Mutations at the interface of an antibody Fv and an ABM domain-containing protein

A threonine in a surface helix, surrounded by aromatic side chains from the antibody, marks the site modelled on this target, an ABM domain-containing protein from a Chloroflexota bacterium. All structures and outcomes are computed rather than measured, with each mutation's effect deduced from how favorably its predicted interface is rated.

Target sequence: MAIARQTVVRHLPGAAKKVEDVLDRLEAHYATFPGYMFGFRYQPTDDAGEMGRIALWRSLADADHAAQQTHTIALRAELNSLIHEKHIERVLEIRGKPQKLLGL

Starting Fv: VH: EVQLVQSGPEVKKPGASIKVSCRASGYTSDLGFDTWVRQAPGQGLEWMGWIATGYDIINSAQKFQGRVTMTTDTSTSTAYMEVRSLRSDDTAVYYCARIEITFGSDSWFYYWGQGTLVTVSS VL: DIVMTQSPLSLPVTLGQPASISCRSSRGLLPSNGSGYFNWFQQRPGQSPRRLIHNISKRDSGVPDRFSGSGSRTDFTLKISRVEAEDVGVYYCMQDLQLPITFGQGTKVEIK

A model of the two together, with the target as the first chain:
């Protein structure tokens, strides 16, 4: 069953660009693994201190396998050095009927 | 400068266990991987597993799961690796290696112990 | 598991001449953003391994500039521009993209 995995952070003052860099490197890293479908970094439009990423995976097992890799752990450690609290990870079960994606 | 010193060589019989120690001296970062690699006589390098320091996370190669225990003692800066139910094909030099993470780059530092010869013979 | 296949496995060389070692991975190790999960190690006779090259082409501190690495998704090369006596040993490629971490079989470099 396909799932979405979300990482949510609040960056330290002055660290926004460094956090963006780490999140982008993390996404590129995840994209090398079996079961990765697509993902993106985001910024809430109403909260300048929050950033995050969302990725879709073919299965939870695929997402968990990627999460356990050496560089994943190192990137998450780097991320935690740039944020107020440890990052929040959520696994979201995809419910409902998927709709067409625009040409993203 | 980090130096890793391992326990001395050992001879064991099949069915026994071995615990190899690896003591770090010099500066170490709080974050990295305490890694174990073995090398059978005349053979290549084989990764056994690592402990991610600072995150209670341990991973080992599938062939060693159930037989290998890796631990650390932060009060003595010493990593340990135990192989249980030894077989003759476990004869090898066992290396510890410390991978220290550097933030903001892809460049990590690798430090290696001198190796510990473990001979398993009847 | 990612299989790393080295060629040649034995490489006799003449001092002062170039040497080249190839390594192929069973899956891609280079994402589109240029970061790589590919490394070269050297093990001199009787010594522990040491890393020479990380991230495909970046020399570790203290590694002479006669060593260079290059590669693409699955095909990687270590070159020694002018072999010196201290370069004798076994060279291993290694990937750290996916656990288990795996090494190539090794290439034994010796002076003929």
């Amino acid at each position: 069953m396909a799932i979405a995995r979300q990482t949510v952070v609040r960056h330290l003052p002055g660290a926004a660009k460094k956090v963006e860099d780490v999140l982008d490197r993390l996404e590129a890293h995840y994209a090398t693994f079996p079961g990765y479908m697509f993902g993106f970094r985001y910024q809430p439009t109403d909260d300048a201190g929050e950033m995050g990423r969302i990725a879709l995976w073919r299965s939870l097992a695929d997402a968990d396998h990627a999460a356990q890799q050496t560089h994943t752990i190192a990137l998450r450690a780097e991320l935690n050095s740039l944020i107020h609290e440890k990052h929040i990870e959520r696994v979201l079960e995809i419910r409902g009927k998927p709709q067409k994606l625009l040409g993203l | 400068e980090v130096q890793l010193v391992q326990s001395g060589p050992e001879v064991k019989k099949p069915g026994a266990s071995i615990k190899v120690s690896c003591r770090a001296s010099g500066y170490t970062s709080d974050l990295g991987f305490d890694t174990w690699v073995r090398q059978a006589p005349g053979q290549g390098l084989e990764w056994m597993g690592w402990i991610a320091t600072g995150y209670d996370i341990i991973n080992s190669a599938q062939k060693f799961q159930g037989r290998v225990t890796m631990t650390t003692d932060t009060s003595t800066s010493t990593a340990y690796m135990e192989v249980r139910s030894l077989r003759s094909d476990d004869t090898a030099v066992y290396y510890c290696a410390r991978i220290e993470i550097t933030f903001g780059s892809d460049s990590w530092f690798y430090y290696w112990g001198q190796g510990t010869l473990v001979t398993v013979s009847s | 598991d990612i299989v790393m296949t080295q060629s040649p496995l034995s490489l006799p060389v003449t001092l002062g001449q170039p040497a080249s070692i190839s390594c192929r991975s069973s899956r891609g190790l280079l994402p589109s953003n240029g970061s790589g999960y590919f490394n070269w190690f050297q093990q001199r006779p009787g010594q522990s391994p040491r890393r020479l090259i990380h991230n495909i082409s970046k020399r570790d501190s203290g590694v002479p500039d006669r060593f260079s690495g290059s590669g693409s998704r699955t095909d990687f090369t270590l070159k020694i521009s002018r072999v010196e006596a201290e370069d004798v040993g076994v060279y291993y490629c290694m990937q750290d993209l996916q656990l288990p971490i795996t090494f190539g079989q090794g290439t034994k470099v010796e002076i003929k």

Numbering is sequential along each chain, and binder residues are labelled VH or VL. At the start, that threonine, target Thr70, meets VH Phe33, Trp50 and Trp108. VH continues along the helix over target Ile73, Ala74, Ala77 and Glu78, while VL covers target His29, Thr32, Phe33 and His71. Each trial is built on and compared with the incumbent, the best design so far.

Trial 1, VH W108S + VL L97S, gives a large predicted loss. VH Trp108 had covered target Thr70, His71 and Ala74, and VL Leu97 had rested on target Phe33. The variant cannot be placed reliably. Small polar serines probably supply too little packing surface, though the two effects cannot be separated.

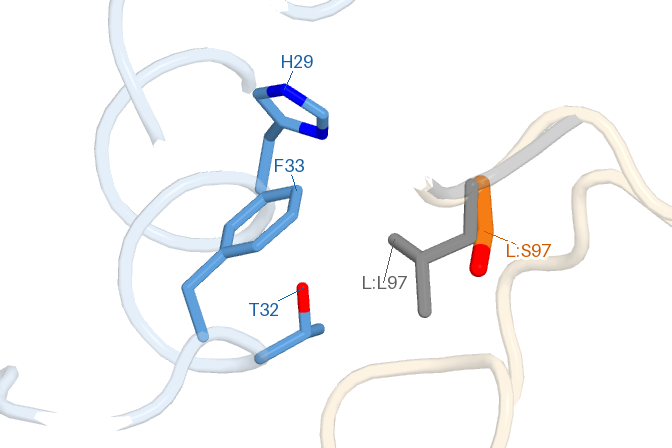
VL L97S is overlaid on the earlier pose, with the old side chain gray, the new one orange, and target His29, Thr32 and Phe33 blue. Throughout, dashed lines are the polar contacts of just the one model drawn; only those that persist from model to model count as bonds in the text.

In trial 2, VH T102D + VL I101Q, predicted affinity decreases sharply. VH Thr102 had no stable target contact, and VL Ile101 only grazed target Thr70. No dependable binding geometry emerges for the variant, and the sparse original contacts do not explain the loss.

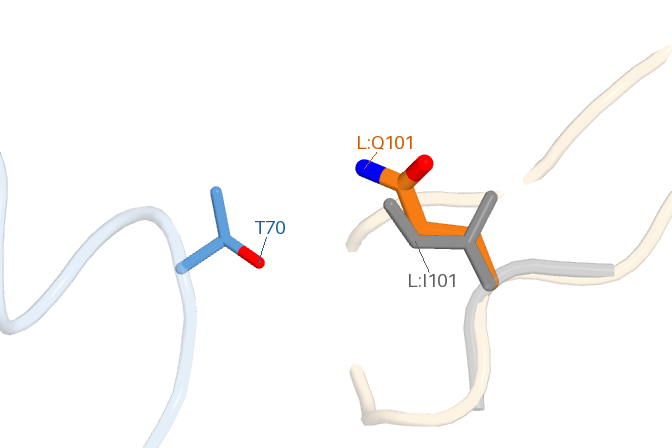
VL I101Q is overlaid on the earlier pose beside target Thr70.

Trial 3, VL R27I + VL L97E, is predicted to diminish binding greatly. VL Arg27 had hydrogen-bonded to the backbone of target Thr32, which an isoleucine side chain cannot do, and glutamate brings a charge where VL Leu97 met target Phe33. Either could be responsible, but the variant's placement is too uncertain to show new contacts.

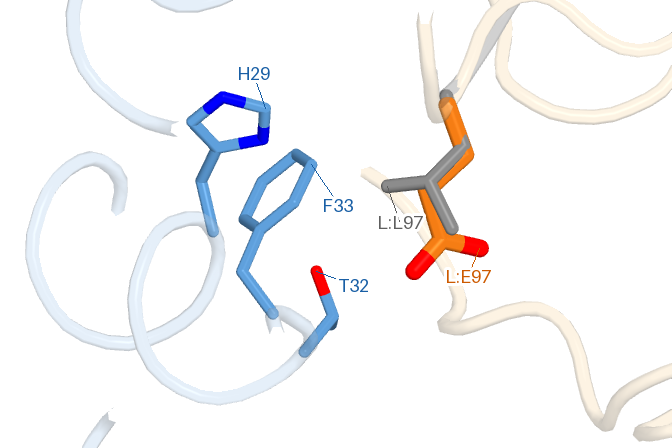
VL L97E is overlaid on the earlier pose near target His29, Thr32 and Phe33.

Trial 4, VL I101H, yields a predicted gain and replaces the starting design as the incumbent. Where isoleucine only brushed target Thr70, histidine sits against it and forms a hydrogen bond. The ring plausibly suits threonine by offering both a packing surface and a polar partner.

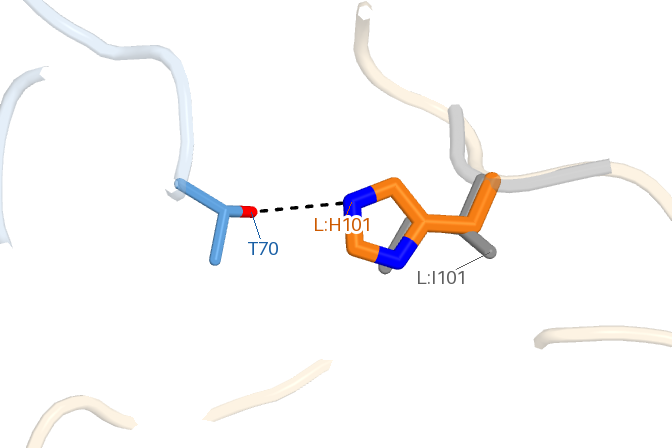
VL I101H is shown with target Thr70.

For trial 5, VL P31N + VL N33Y, the predicted effect is positive, and both mutations are carried forward. VL Asn31 takes over the contact with target Ala28 from VL Asn33, fitting more closely than the proline did. VL Tyr33 lies along target Asp24 and Arg25 and hydrogen-bonds to Asp21. Wider coverage of this charged helix may outweigh the packing lost between VL Leu99 and target Gln69, although neither mutation can be credited alone.

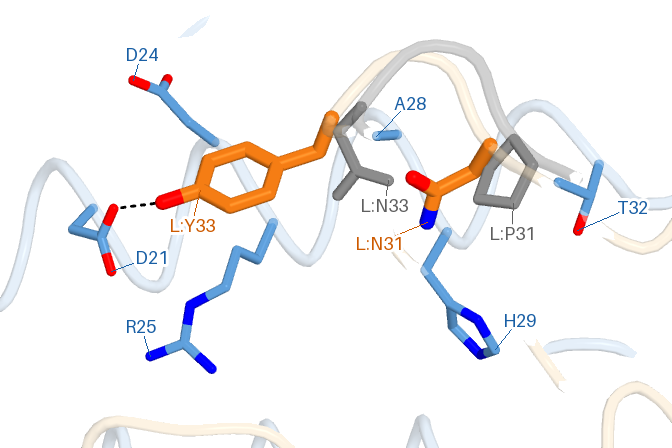
VL P31N + VL N33Y is shown with target Asp21, Asp24, Arg25, Ala28, His29 and Thr32.

Trial 6, VH W50N + VH D106W, produces a predicted loss. VH Asn50 keeps the hydrogen bond to target Thr70 but lacks the tryptophan's packing against Thr70 and Ile73, and nearby VH Ala52 and Tyr55 also lose contacts. VH Trp106 reaches target His71 and Leu75, whereas the aspartate only skimmed Arg25. That new surface apparently fails to compensate, or carries a cost of its own.

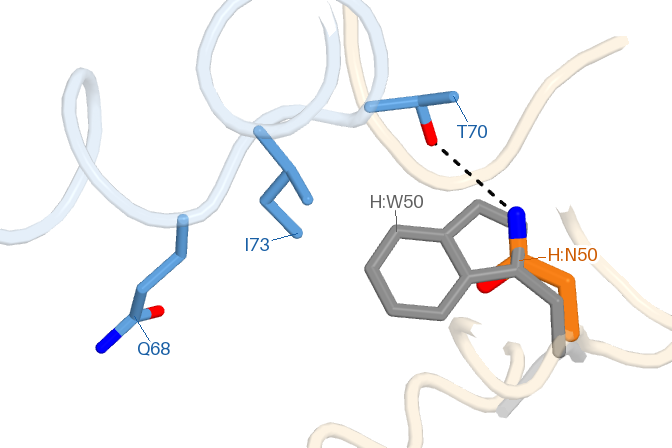
VH W50N is shown with target Gln68, Thr70 and Ile73.

With trial 7, VL L97D, predicted affinity decreases steeply. Leucine's contact with target Phe33 disappears, and aspartate makes only a glancing approach to target Gln69. This single mutation suggests that the aromatic ring needs a nonpolar neighbor, consistent with the serine and glutamate variants in trials 1 and 3.

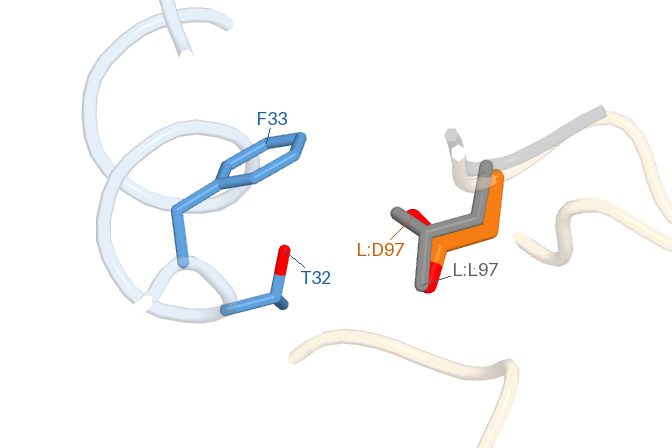
VL L97D is shown with target Thr32 and Phe33.

In trial 8, VH W50N + VH W108L, the predicted effect is strongly negative. VH Asn50 now scarcely reaches target Thr70, and VH Leu108 retains target His71 but gives up Thr70 and Ala74. The loss exceeds that of trial 6, which shares VH W50N, hinting that hydrophobicity alone cannot replace the broad ring of VH Trp108.

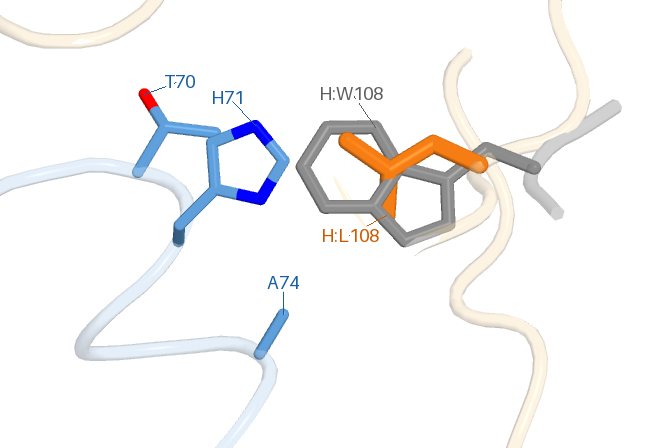
VH W108L is shown with target Thr70, His71 and Ala74.

Trial 9, VL R27Y + VL Q98M, is predicted to boost binding and becomes the incumbent. VL Tyr27 preserves the hydrogen bond to the target Thr32 backbone and adds packing against Pro34. VL Met98 settles against target Phe33, Pro34 and His65, where glutamine made only marginal contact, and VL Leu97 gains target Thr32. Together the mutations appear to give this largely nonpolar loop a better matched surface.

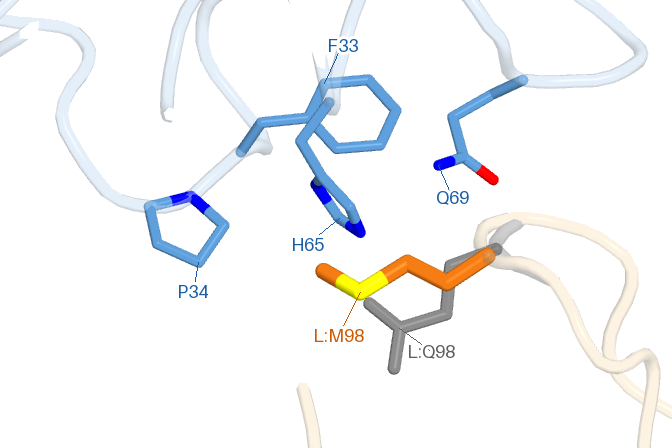
VL Q98M is shown with target Phe33, Pro34, His65 and Gln69.

Trial 10, VH Y55F + VL Y37V, results in a predicted loss. VH Phe55 keeps the incumbent's contact with target Ile73 and adds Ala77. VL Val37, however, loses the tyrosine's hydrogen bond to target His29 and its close fit against His29 and His71. VL Tyr33 also loses its bond to target Asp21. Shortening VL Tyr37 is the likelier cause, though it is not tested alone.

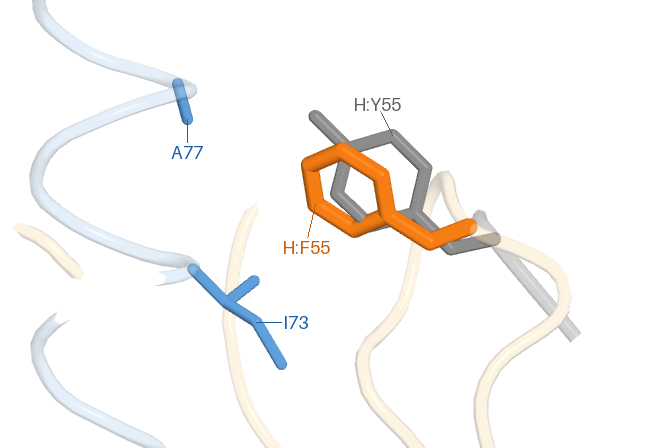
VH Y55F is shown with target Ile73 and Ala77.

Trial 11, VH L31T + VL Y33R, leaves predicted affinity about the same, so the incumbent stays. VL Arg33 replaces the hydrogen bond to target Asp21 with a salt bridge and adds Ala28, while VH Thr31 largely withdraws from target Ala77. The changes may cancel, or each may matter little.

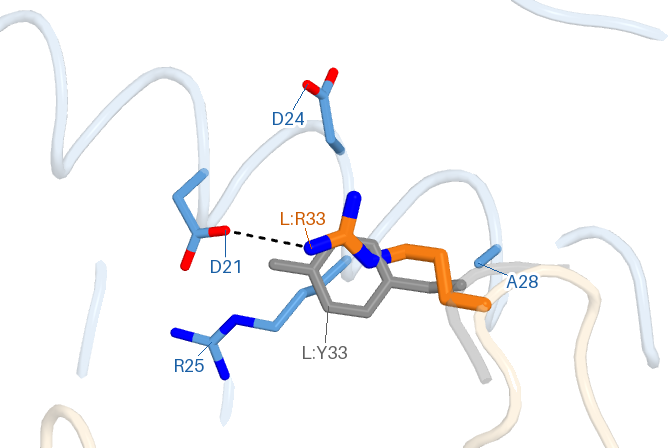
VL Y33R is shown with target Asp21, Asp24, Arg25 and Ala28.

For trial 12, VL S32G, the predicted effect is neutral, and the mutation is not kept. Serine and glycine both lie at the fringe of target Ala28, so this side chain probably contributes little.

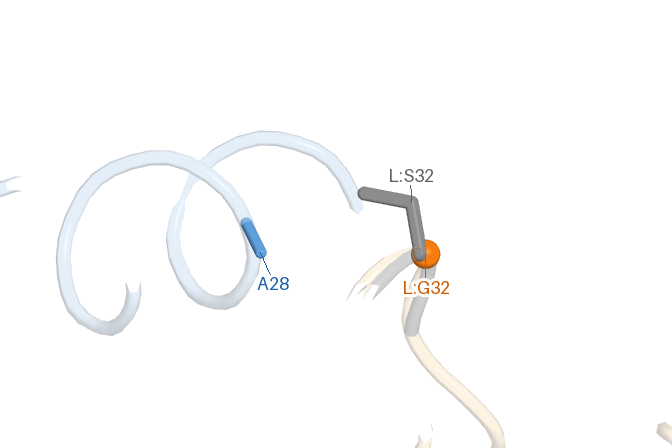
VL S32G is shown with target Ala28.

Trial 13, VH Y55W, brings no appreciable predicted change and is set aside. Tryptophan leans on target Ala77 where tyrosine leaned on Ile73, apparently an even exchange of nonpolar contacts along the helix.

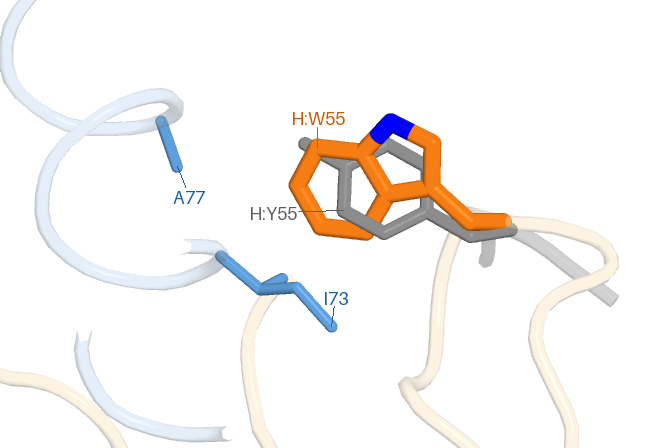
VH Y55W is shown with target Ile73 and Ala77.

In trial 14, VH F103L + VL Y33F, predicted affinity holds steady and the incumbent remains. VH Leu103 keeps target Ala77 and Glu78 but not Ser81, and the backbone bond from VH Gly104 to target Glu78 is lost. VL Phe33 forfeits the bond to target Asp21 but still covers Asp24 and Arg25, adding Ala28. Neither hydrogen bond seems essential.

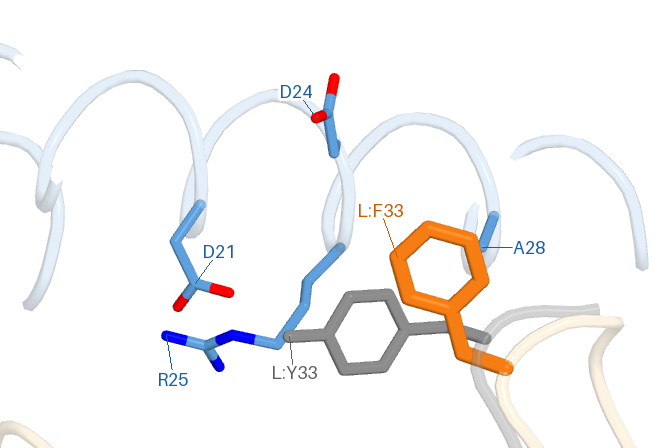
VL Y33F is shown with target Asp21, Asp24, Arg25 and Ala28.

Trial 15, VH I101F + VL Y33R, is predicted to bind much like the incumbent and is not adopted. VH Phe101 extends the isoleucine's contact with target Ala74 to Ala77, and VL Arg33 again pairs with target Asp21. The contacts do not explain why these additions bring no benefit.

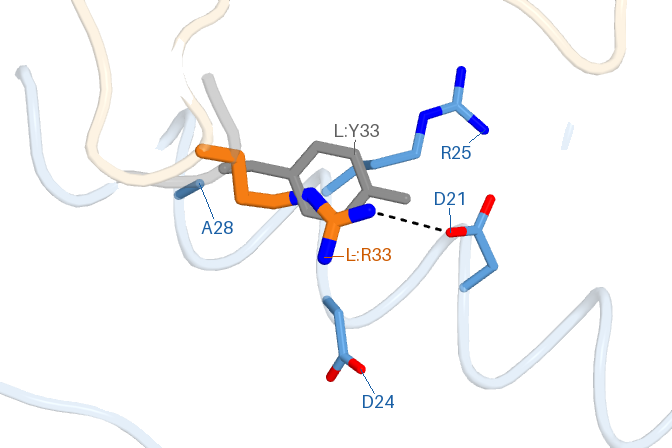
VL Y33R is drawn beside target Asp21, Asp24, Arg25 and Ala28.

Trial 16, VH F103L + VL Y33R, shows neither a predicted gain nor a loss, leaving the incumbent in place. The VH contacts with target Ser81 and Glu78 change as in trial 14, and the salt bridge to target Asp21 recurs. With three different partner mutations giving similar outcomes, arginine seems no better than tyrosine here, perhaps because pairing the charges only repays the cost of removing their water.

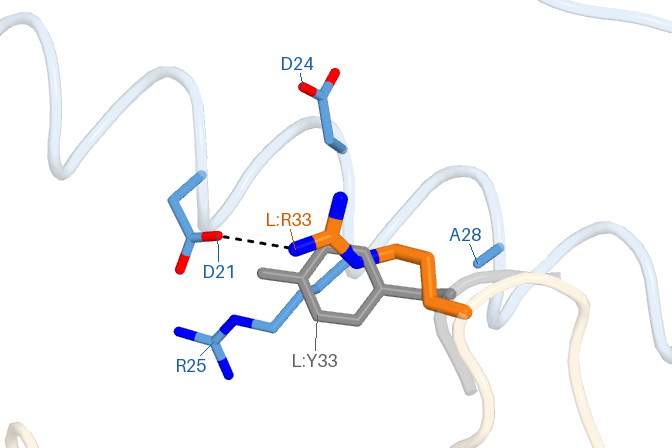
VL Y33R appears with target Asp21, Asp24, Arg25 and Ala28.

Trial 17, VH W50Q + VL Y37H, is predicted to diminish binding. VH Gln50 hydrogen-bonds to target Thr70 but loses the packing against Thr70 and Ile73. VL His37 bonds to target His71 and leaves His29, while VL Asp96 loses its packing against His71. Either smaller side chain could contribute, in line with trials 6, 8 and 10.

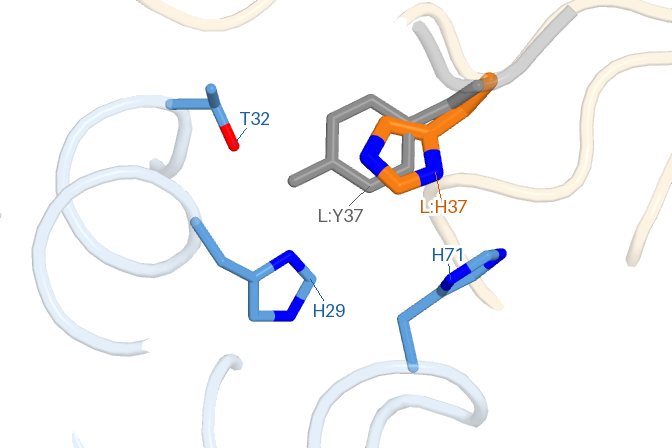
VL Y37H is shown with target His29, Thr32 and His71.

The best design overall is that of trial 9, with VH unchanged and VL carrying R27Y + P31N + N33Y + Q98M + I101H. It shows a large predicted gain over the start, and its interface is modelled with confidence.

Final Fv: VH: EVQLVQSGPEVKKPGASIKVSCRASGYTSDLGFDTWVRQAPGQGLEWMGWIATGYDIINSAQKFQGRVTMTTDTSTSTAYMEVRSLRSDDTAVYYCARIEITFGSDSWFYYWGQGTLVTVSS VL: DIVMTQSPLSLPVTLGQPASISCRSSYGLLNSYGSGYFNWFQQRPGQSPRRLIHNISKRDSGVPDRFSGSGSRTDFTLKISRVEAEDVGVYYCMQDLMLPHTFGQGTKVEIK

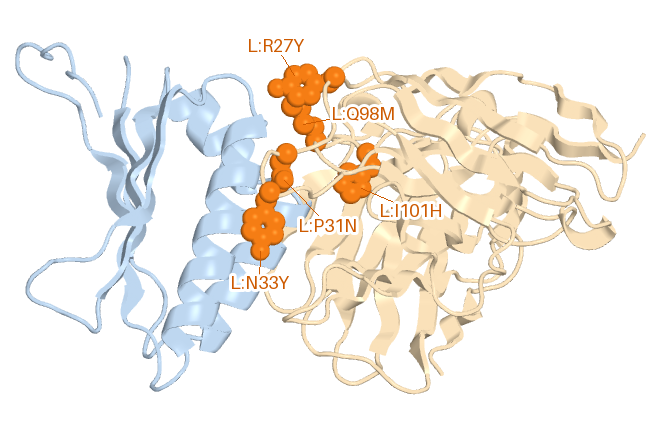
The final complex is shown with the target pale blue, the binder pale orange, and side chains that differ from the start as orange spheres.

The predictions favor broad aromatic side chains around target Thr70, His71 and Ile73, supplied by VH Trp50 and Trp108, with VL Tyr37 spanning target His29 and His71. The evidence for these three comes from paired mutations. Single mutations support a hydrogen-bonding histidine at VL 101 beside target Thr70 and a nonpolar leucine at VL 97 against target Phe33. VL Tyr27 and Met98 are favored together around target Phe33 and Pro34, as are VL Asn31 and Tyr33 along the helix from target Asp21 to Ala28.

The edges appear more tolerant, accepting phenylalanine or arginine at VL 33, glycine at VL 32, tryptophan at VH 55 and leucine at VH 103 in the combinations tried. The predictions disfavor acidic or small polar residues at VL 97 and smaller replacements for the central aromatics, even when a hydrogen bond survives.